The target, a MEDS domain-containing protein from Bacillales: MNELLIDLIDDLQKSNGGHILYHYDQMECYIQNAVSYITAGVRCGGHVLFVENDRNYFLIDKELTNLLGKEELNRVHFMNNFDFYYSNGNFNPDTVLKTFQNNIQPYIESHSKIFTWGLVEWGNVKDYIPLVEQYEKNLGNAVSDLGLISLCAYDNRNTPPELKENLMRCHDVLITDREYKYL

The starting design, a 91-residue minibinder: SERFQRKSEEEEREYLRAVSQRYLRQLQAAVRAGRLDRAAQEFGLRRIILFIYENGLVEDVPPDLREAVRRFARERDEEAWERLFRRLIEQ

This is the structural model for those sequences.
């Protein structure tokens, strides 16, 4: 997957970015794919906004510290995904999009490359399906307008089929643990 | 090699324990500040309980709550959930 993911990022940089959907099955694959994505982003001179839970962050940061130098590590910017997605005390699509925009704005203003990785999680998915779909549609529009490379990750085993279908309609690329395809 | 890996595993567990405690304190502070609706409080606690269970941290939970953590994580047991929520969120 590492070489495939590097090729994908290179292709998207040569076009107008892309909104990437990642449905993961295996946690080991997820960790390695996150490490590869972040490494590719910083090694092309970019910054990475890394929105993730604390356990996965520990595992990913451990690998990154072994692979990256000090200056590269300084371009990786971690935020806890509960704080990111629920900053207003609920999951509100407009608020989450605003939080996203606020966090990337300094890089847009400085003409820096910015890549994003966000792990989307929920409690009771039934209550959140339409809200998650609305957020992802709004994010897709922002990604397209700004020419960003942005990845949204979902636990494939905890994502209902209806949500999976709707998410594919608002992303440009689907990745799984070992392959990708354009949508 | 074996001694290094045992020390590394212990350091990882200590980190994850500290993360779970910080996450719970942050959730409780946000609840006390009136910043979270009920659904967000429930999601926040659910994530902490599942984080604890999935990372093998149940033995670091107060003994009287350990079985409630297991029952909720495995079966979504409602009585276990109510005990956890009352104890950890409602004080």
């Amino acid at each position: 997957m590492n070489e495939l993911l590097i090729d994908l990022i290179d292709d998207l940089q040569k076009s107008n970015g892309g909104h990437i959907l990642y449905h993961y099955d295996q946690m080991e694959c997820y960790i390695q794919n996150a490490v590869s994505y972040i490494t590719a982003g910083v090694r092309c001179g970019g910054h990475v906004l890394f929105v993730e839970n604390d356990r996965n962050y520990f595992l990913i940061d451990k690998e990154l510290t072994n692979l990256l130098g000090k200056e590269e590590l300084n371009r990786v910017h971690f935020m806890n995904n509960f704080d990111f997605y629920y900053s207003n005390g609920n999951f509100n699509p407009d608020t989450v999009l605003k939080t996203f925009q606020n966090n990337i704005q300094p890089y847009i203003e400085s003409h820096s490359k910015i890549f994003t990785w966000g792990l989307v999680e929920w409690g009771n998915v039934k209550d959140y399906i339409p809200l998650v779909e609305q957020y992802e549609k709004n994010l897709g529009n922002a990604v397209s307008d700004l020419g960003l490379i942005s990845l949204c990750a979902y636990d494939n085993r905890n994502t209902p089929p209806e949500l999976k279908e709707n998410l594919m309609r608002c992303h440009d690329v689907l990745i799984t643990d070992r392959e990708y395809k354009y949508l | 090699s074996e001694r290094f890996q045992r020390k590394s595993e212990e350091e990882e567990r200590e980190y994850l324990r500290a993360v779970s405690q910080r996450y719970l304190r942050q959730l409780q502070a946000a609840v006390r500040a009136g910043r979270l609706d009920r659904a967000a409080q429930e999601f926040g606690l659910r994530r902490i309980i599942l984080f604890i269970y999935e990372n093998g941290l149940v033995e670091d939970v107060p003994p009287d709550l350990r079985e409630a953590v297991r029952r909720f994580a495995r079966e979504r047991d409602e009585e276990a959930w109510e005990r956890l929520f009352r104890r950890l969120i409602e004080q």

The site spans helices, strands and loops. The target's Phe82, Tyr86, Trp122 and Tyr128 offer aromatic surface, while its Asp54, Arg55, Phe58 and Lys62 mix charges with another ring. All structures and binding outcomes here are computed, not measured. Each mutant is made from the best binder so far, the baseline, and compared with it.

With glutamate in place of Asp37, the target is predicted to be bound worse than by the baseline. Asp37, in a binder loop, rests against the target's Asn90 and shares a backbone hydrogen bond with its Gly89. Glutamate keeps the charge but is one carbon longer, and the mutant has no reliable binding position, so charge alone seems insufficient.

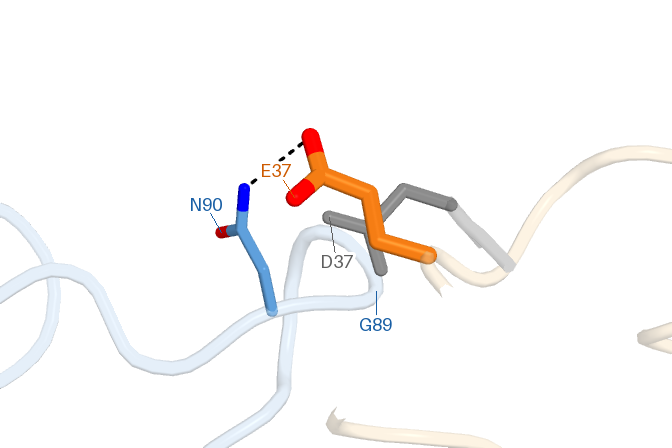
Glutamate (orange) in place of Asp37 (gray), with the target's Gly89 and Asn90 in blue. The close-ups each come from a single predicted structure, whose polar contacts are dashed; the text goes by what most predictions agree on, which may be fewer bonds.

With phenylalanine in place of Tyr23 and threonine in place of Arg47, the modelled interaction suffers. Neither original residue, in helices 1 and 2 respectively, touches the target steadily, and the mutant's placement is uncertain, so contacts do not explain the loss.

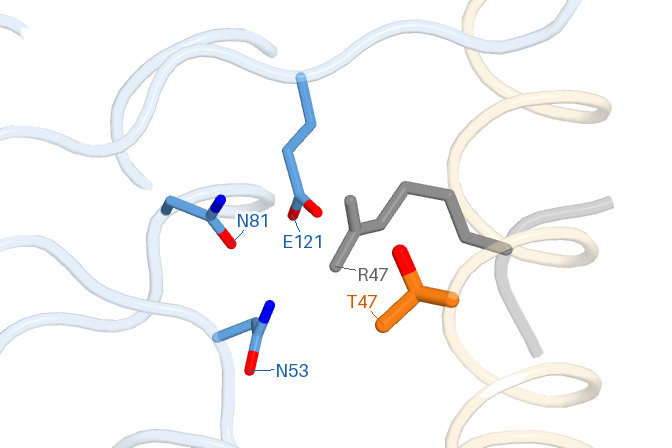
Threonine in place of Arg47, with the target's Asn53, Asn81 and Glu121.

Taken together, leucine in place of Tyr15 and histidine in place of Asp37 appear to disfavor predicted binding. No clear complex emerges. Tyr15, in helix 1, has no steady contact to lose, so suspicion falls on the loop replacement, though it is not isolated.

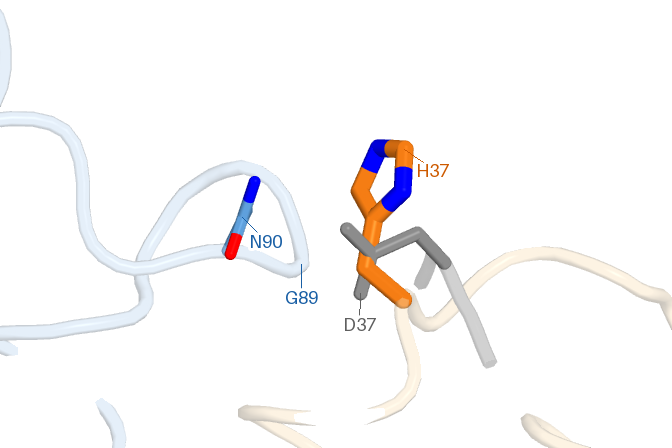
Histidine in place of Asp37, with the target's Gly89 and Asn90.

Valine in place of Tyr23, serine in place of Leu36 and tyrosine in place of Asp37 bring a predicted impairment. The two original loop residues lie against the target's Gly89 and Asn90. Shrinking one and enlarging the other may spoil that fit, but the new contacts are unresolved.

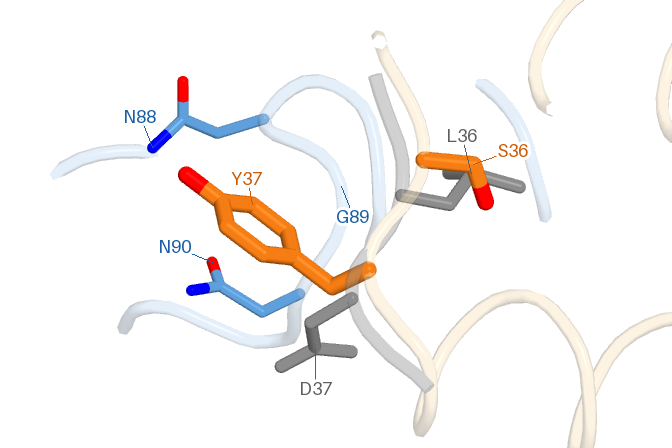
Tyrosine in place of Asp37 and serine in place of Leu36, overlaid on the baseline's pose, with the target's Asn88, Gly89 and Asn90.

With leucine in place of Arg35, alanine in place of Gly44 and aspartate in place of Phe51, the target is expected to be bound better. Loop position 35 only grazes the target, before and after. In helix 2, Ala44 packs against the target's Phe82, which glycine scarcely reaches, and Asp51 keeps the contact with the target's Arg55 while offering a complementary charge. The binder's Ala40 and Arg47 also gain contacts, with the target's Phe82 and Asn53 respectively. Packing and charge may both contribute, and all three replacements enter the baseline.

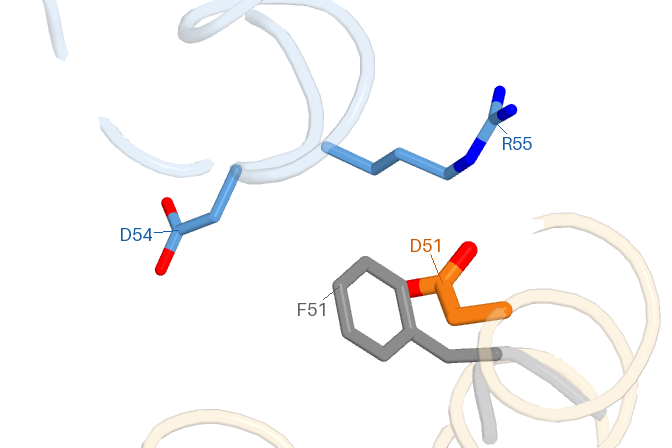
Aspartate in place of Phe51, with the target's Asp54 and Arg55.

With methionine in place of Ala44, the computed interaction suffers. Methionine still meets the target's Phe82, but the binder shifts. Its Leu16, Val19 and Arg22 gain contacts, while its Tyr23 and Asp37 lose their hold on the target's Asp54 and Asn90 respectively. The long side chain probably needs more room than this spot allows.

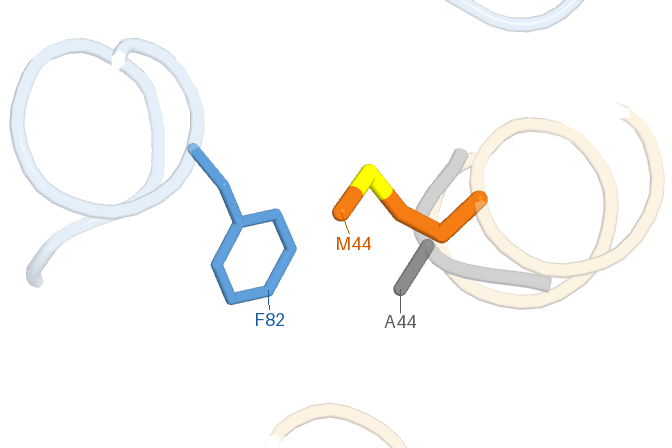
Methionine in place of Ala44, with the target's Phe82.

Together, isoleucine in place of Phe43 and tryptophan in place of Glu54 appear to disfavor modelled binding strongly. In helix 2, Phe43 touches the target's Phe82, Tyr86, Glu121 and Trp122, and Glu54 forms a salt bridge with the target's Arg55. With a central side chain reshaped and that charge removed, the mutant finds no dependable placement.

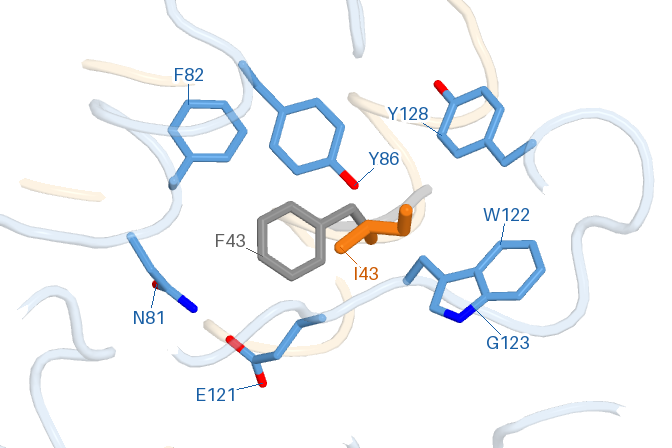
Isoleucine in place of Phe43, with target residues including Phe82, Tyr86, Glu121 and Trp122.

Lysines in place of Arg46 and Arg47 give a large predicted impairment. In the baseline's helix 2, Arg46 lies against the target's Gly123, while Arg47 touches the target's Asn53 and pairs with its Glu121. The lysines preserve charge, yet the complex becomes uncertain, suggesting that arginine's reach or broad guanidinium group matters at one or both positions.

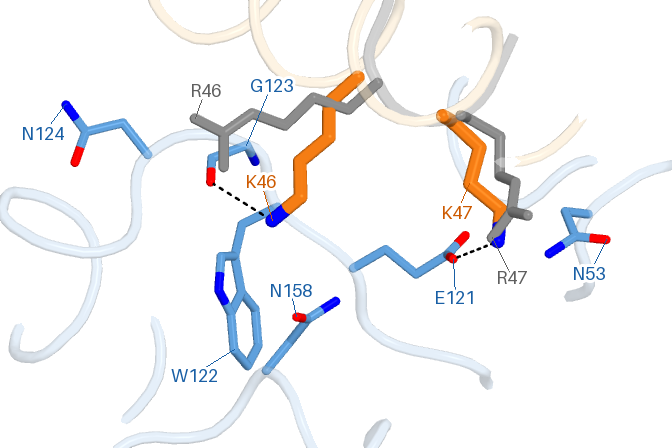
Lysines in place of Arg46 and Arg47, with target residues including Asn53, Glu121 and Gly123.

With only tryptophan in place of Glu54, the target is predicted to be bound worse. The ring packs against the target's Met27 and Arg55, but that arginine loses both its salt bridge and a hydrogen bond from the binder's Asn55. New hydrogen bonds from the binder's Arg46 and Arg74 apparently fail to compensate. The loss is milder than with isoleucine also at 43, implying that isoleucine has its own cost.

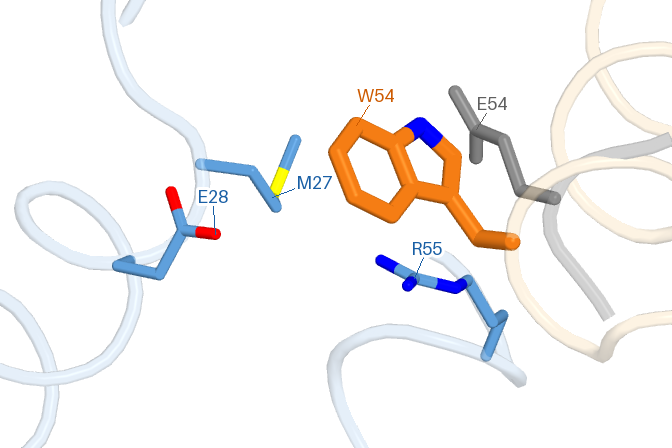
Tryptophan in place of Glu54, with the target's Met27, Glu28 and Arg55.

With glycine in place of Ala40 and glutamine in place of Asp51, the modelled interaction suffers greatly. Helix 2 gives up a methyl group against the target's Phe82 and Tyr86, and a negative charge beside the target's Arg55. Either loss could explain why no convincing complex forms.

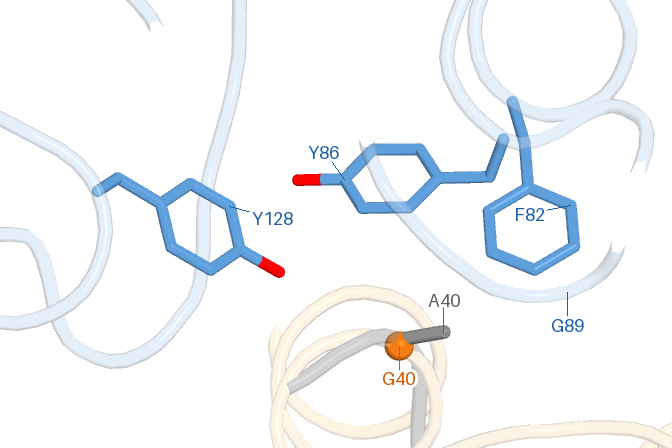
Glycine in place of Ala40, overlaid on the baseline's pose, with the target's Phe82, Tyr86, Gly89 and Tyr128.

Taken together, leucine in place of Val19 and valine in place of Phe43 appear to favor predicted binding strongly. From helix 1, the longer Leu19 reaches the target's Asp54, where valine makes no steady contact. Val43 keeps all four of phenylalanine's partners. The binder's Asp37 gains a hydrogen bond to the target's Tyr128, and its Ala39 meets the target's Val125, perhaps reflecting a closer fit. Both replacements are carried forward.

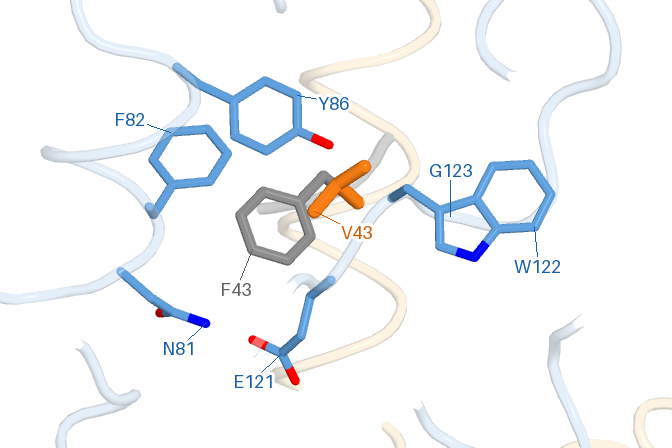
Valine in place of Phe43, with target residues including Phe82, Tyr86, Glu121 and Trp122.

Phenylalanine in place of Val43, glutamate in place of Arg70 and aspartate in place of Arg76 are a predicted wash. Position 43 keeps its partners, and position 70, in helix 3, still has no steady one. Loop position 76 loses a salt bridge to the target's Asp155 but escapes the like charge of its Arg157, effects that may cancel. The binder's Leu19 also loses its contact. The baseline stands, and the tie cautions against crediting Val43 alone for the preceding gain.

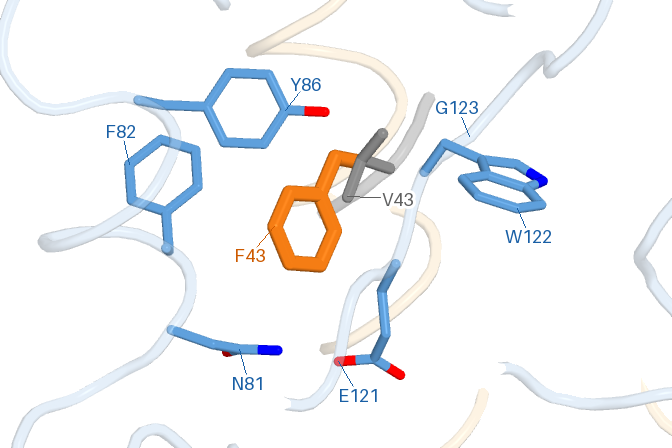
Phenylalanine in place of Val43, with target residues including Phe82, Tyr86 and Trp122.

With arginine in place of Glu12, tyrosine in place of Leu16 and phenylalanine in place of Val43, the target is expected to be bound far worse. In helix 1, Glu12 and Leu16 touch the target's Phe58, and Glu12 pairs with the target's Lys62. The mutant cannot be placed reliably. Since phenylalanine at 43 can be tolerated, repulsion at 12 or crowding at 16 seems the likelier cause.

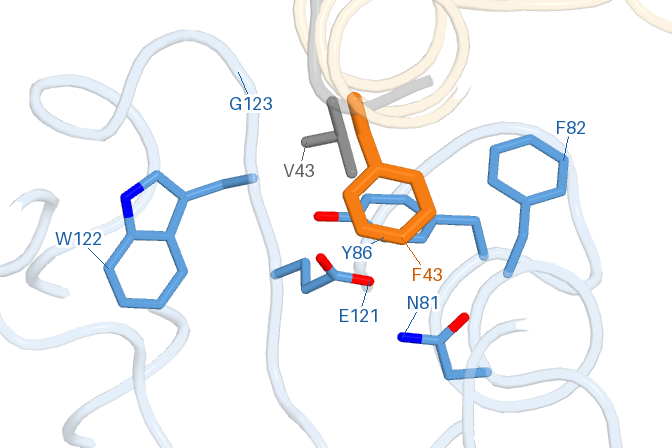
Phenylalanine in place of Val43, with target residues including Phe82, Glu121 and Trp122.

With glycine in place of Ala39, the computed interaction benefits. This helix 2 position now only brushes the target's Val125 and Tyr128, against which alanine packs, while the binder's Val43 gains contact with that tyrosine. Removing the methyl group may let the helix settle closer. Gly39 joins the baseline.

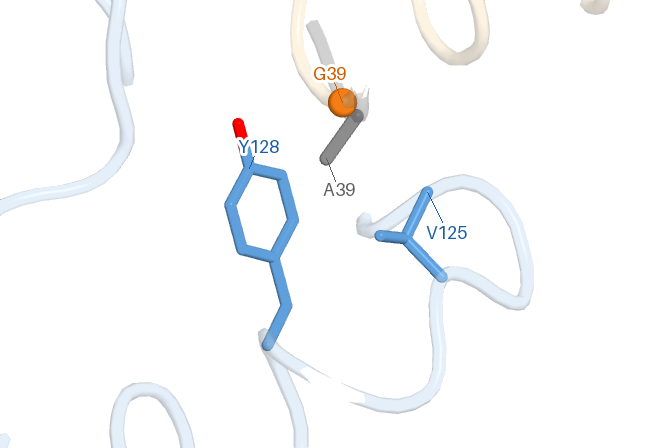
Glycine in place of Ala39, with the target's Val125 and Tyr128.

Aspartates in place of Glu12 and Glu42, with leucine in place of Asp51, give a large predicted impairment. Asp12 keeps the salt bridge to the target's Lys62 but no longer packs against it. Asp42 and Leu51 still touch the target's Val125 and Arg55 respectively, while the binder's Leu16, Arg46 and Arg47 lose or exchange partners. Shorter acids and the missing charge at 51 are both plausible causes.

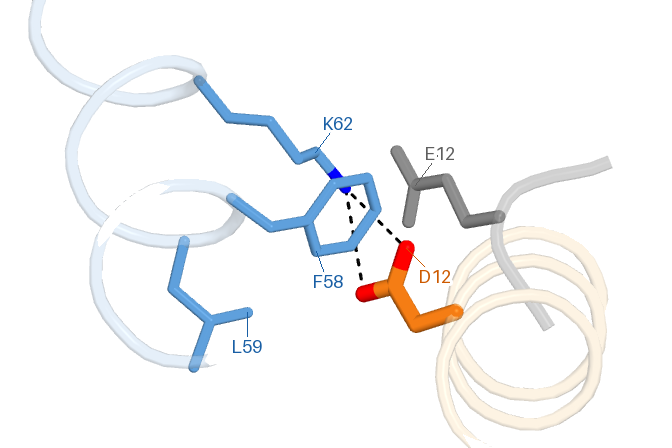
Aspartate in place of Glu12, with the target's Phe58, Leu59 and Lys62.

The best design, predicted to bind far better than the start, carries Leu19, Leu35, Gly39, Val43, Ala44 and Asp51: SERFQRKSEEEEREYLRALSQRYLRQLQAAVRAGLLDRGAQEVALRRIILDIYENGLVEDVPPDLREAVRRFARERDEEAWERLFRRLIEQ

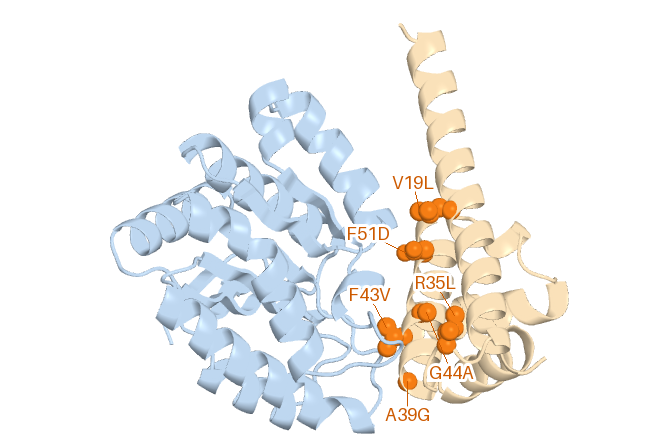
The final complex, with the target pale blue, the binder pale orange and side chains that differ from the start as orange spheres.

The predictions favor compact binder side chains at the target's aromatic patch: glycine at 39, alanine at 40 and 44, and valine at 43, where phenylalanine can also serve. Around them, they favor the binder's Leu36 and Asp37 against the target's Gly89 loop, arginines at 46 and 47 toward the target's Gly123 and Glu121, and acids at 51 and 54 beside the target's Arg55. In helix 1, the favored design sets Glu12, Leu16 and Leu19 against the target's Lys62, Phe58 and Asp54 respectively.

Many of these preferences rest on combined replacements. The clearest things to avoid, each disfavored on its own in the predictions, are a longer acid at binder position 37, a long side chain at 44, and a large ring in place of the salt-bridging glutamate at 54.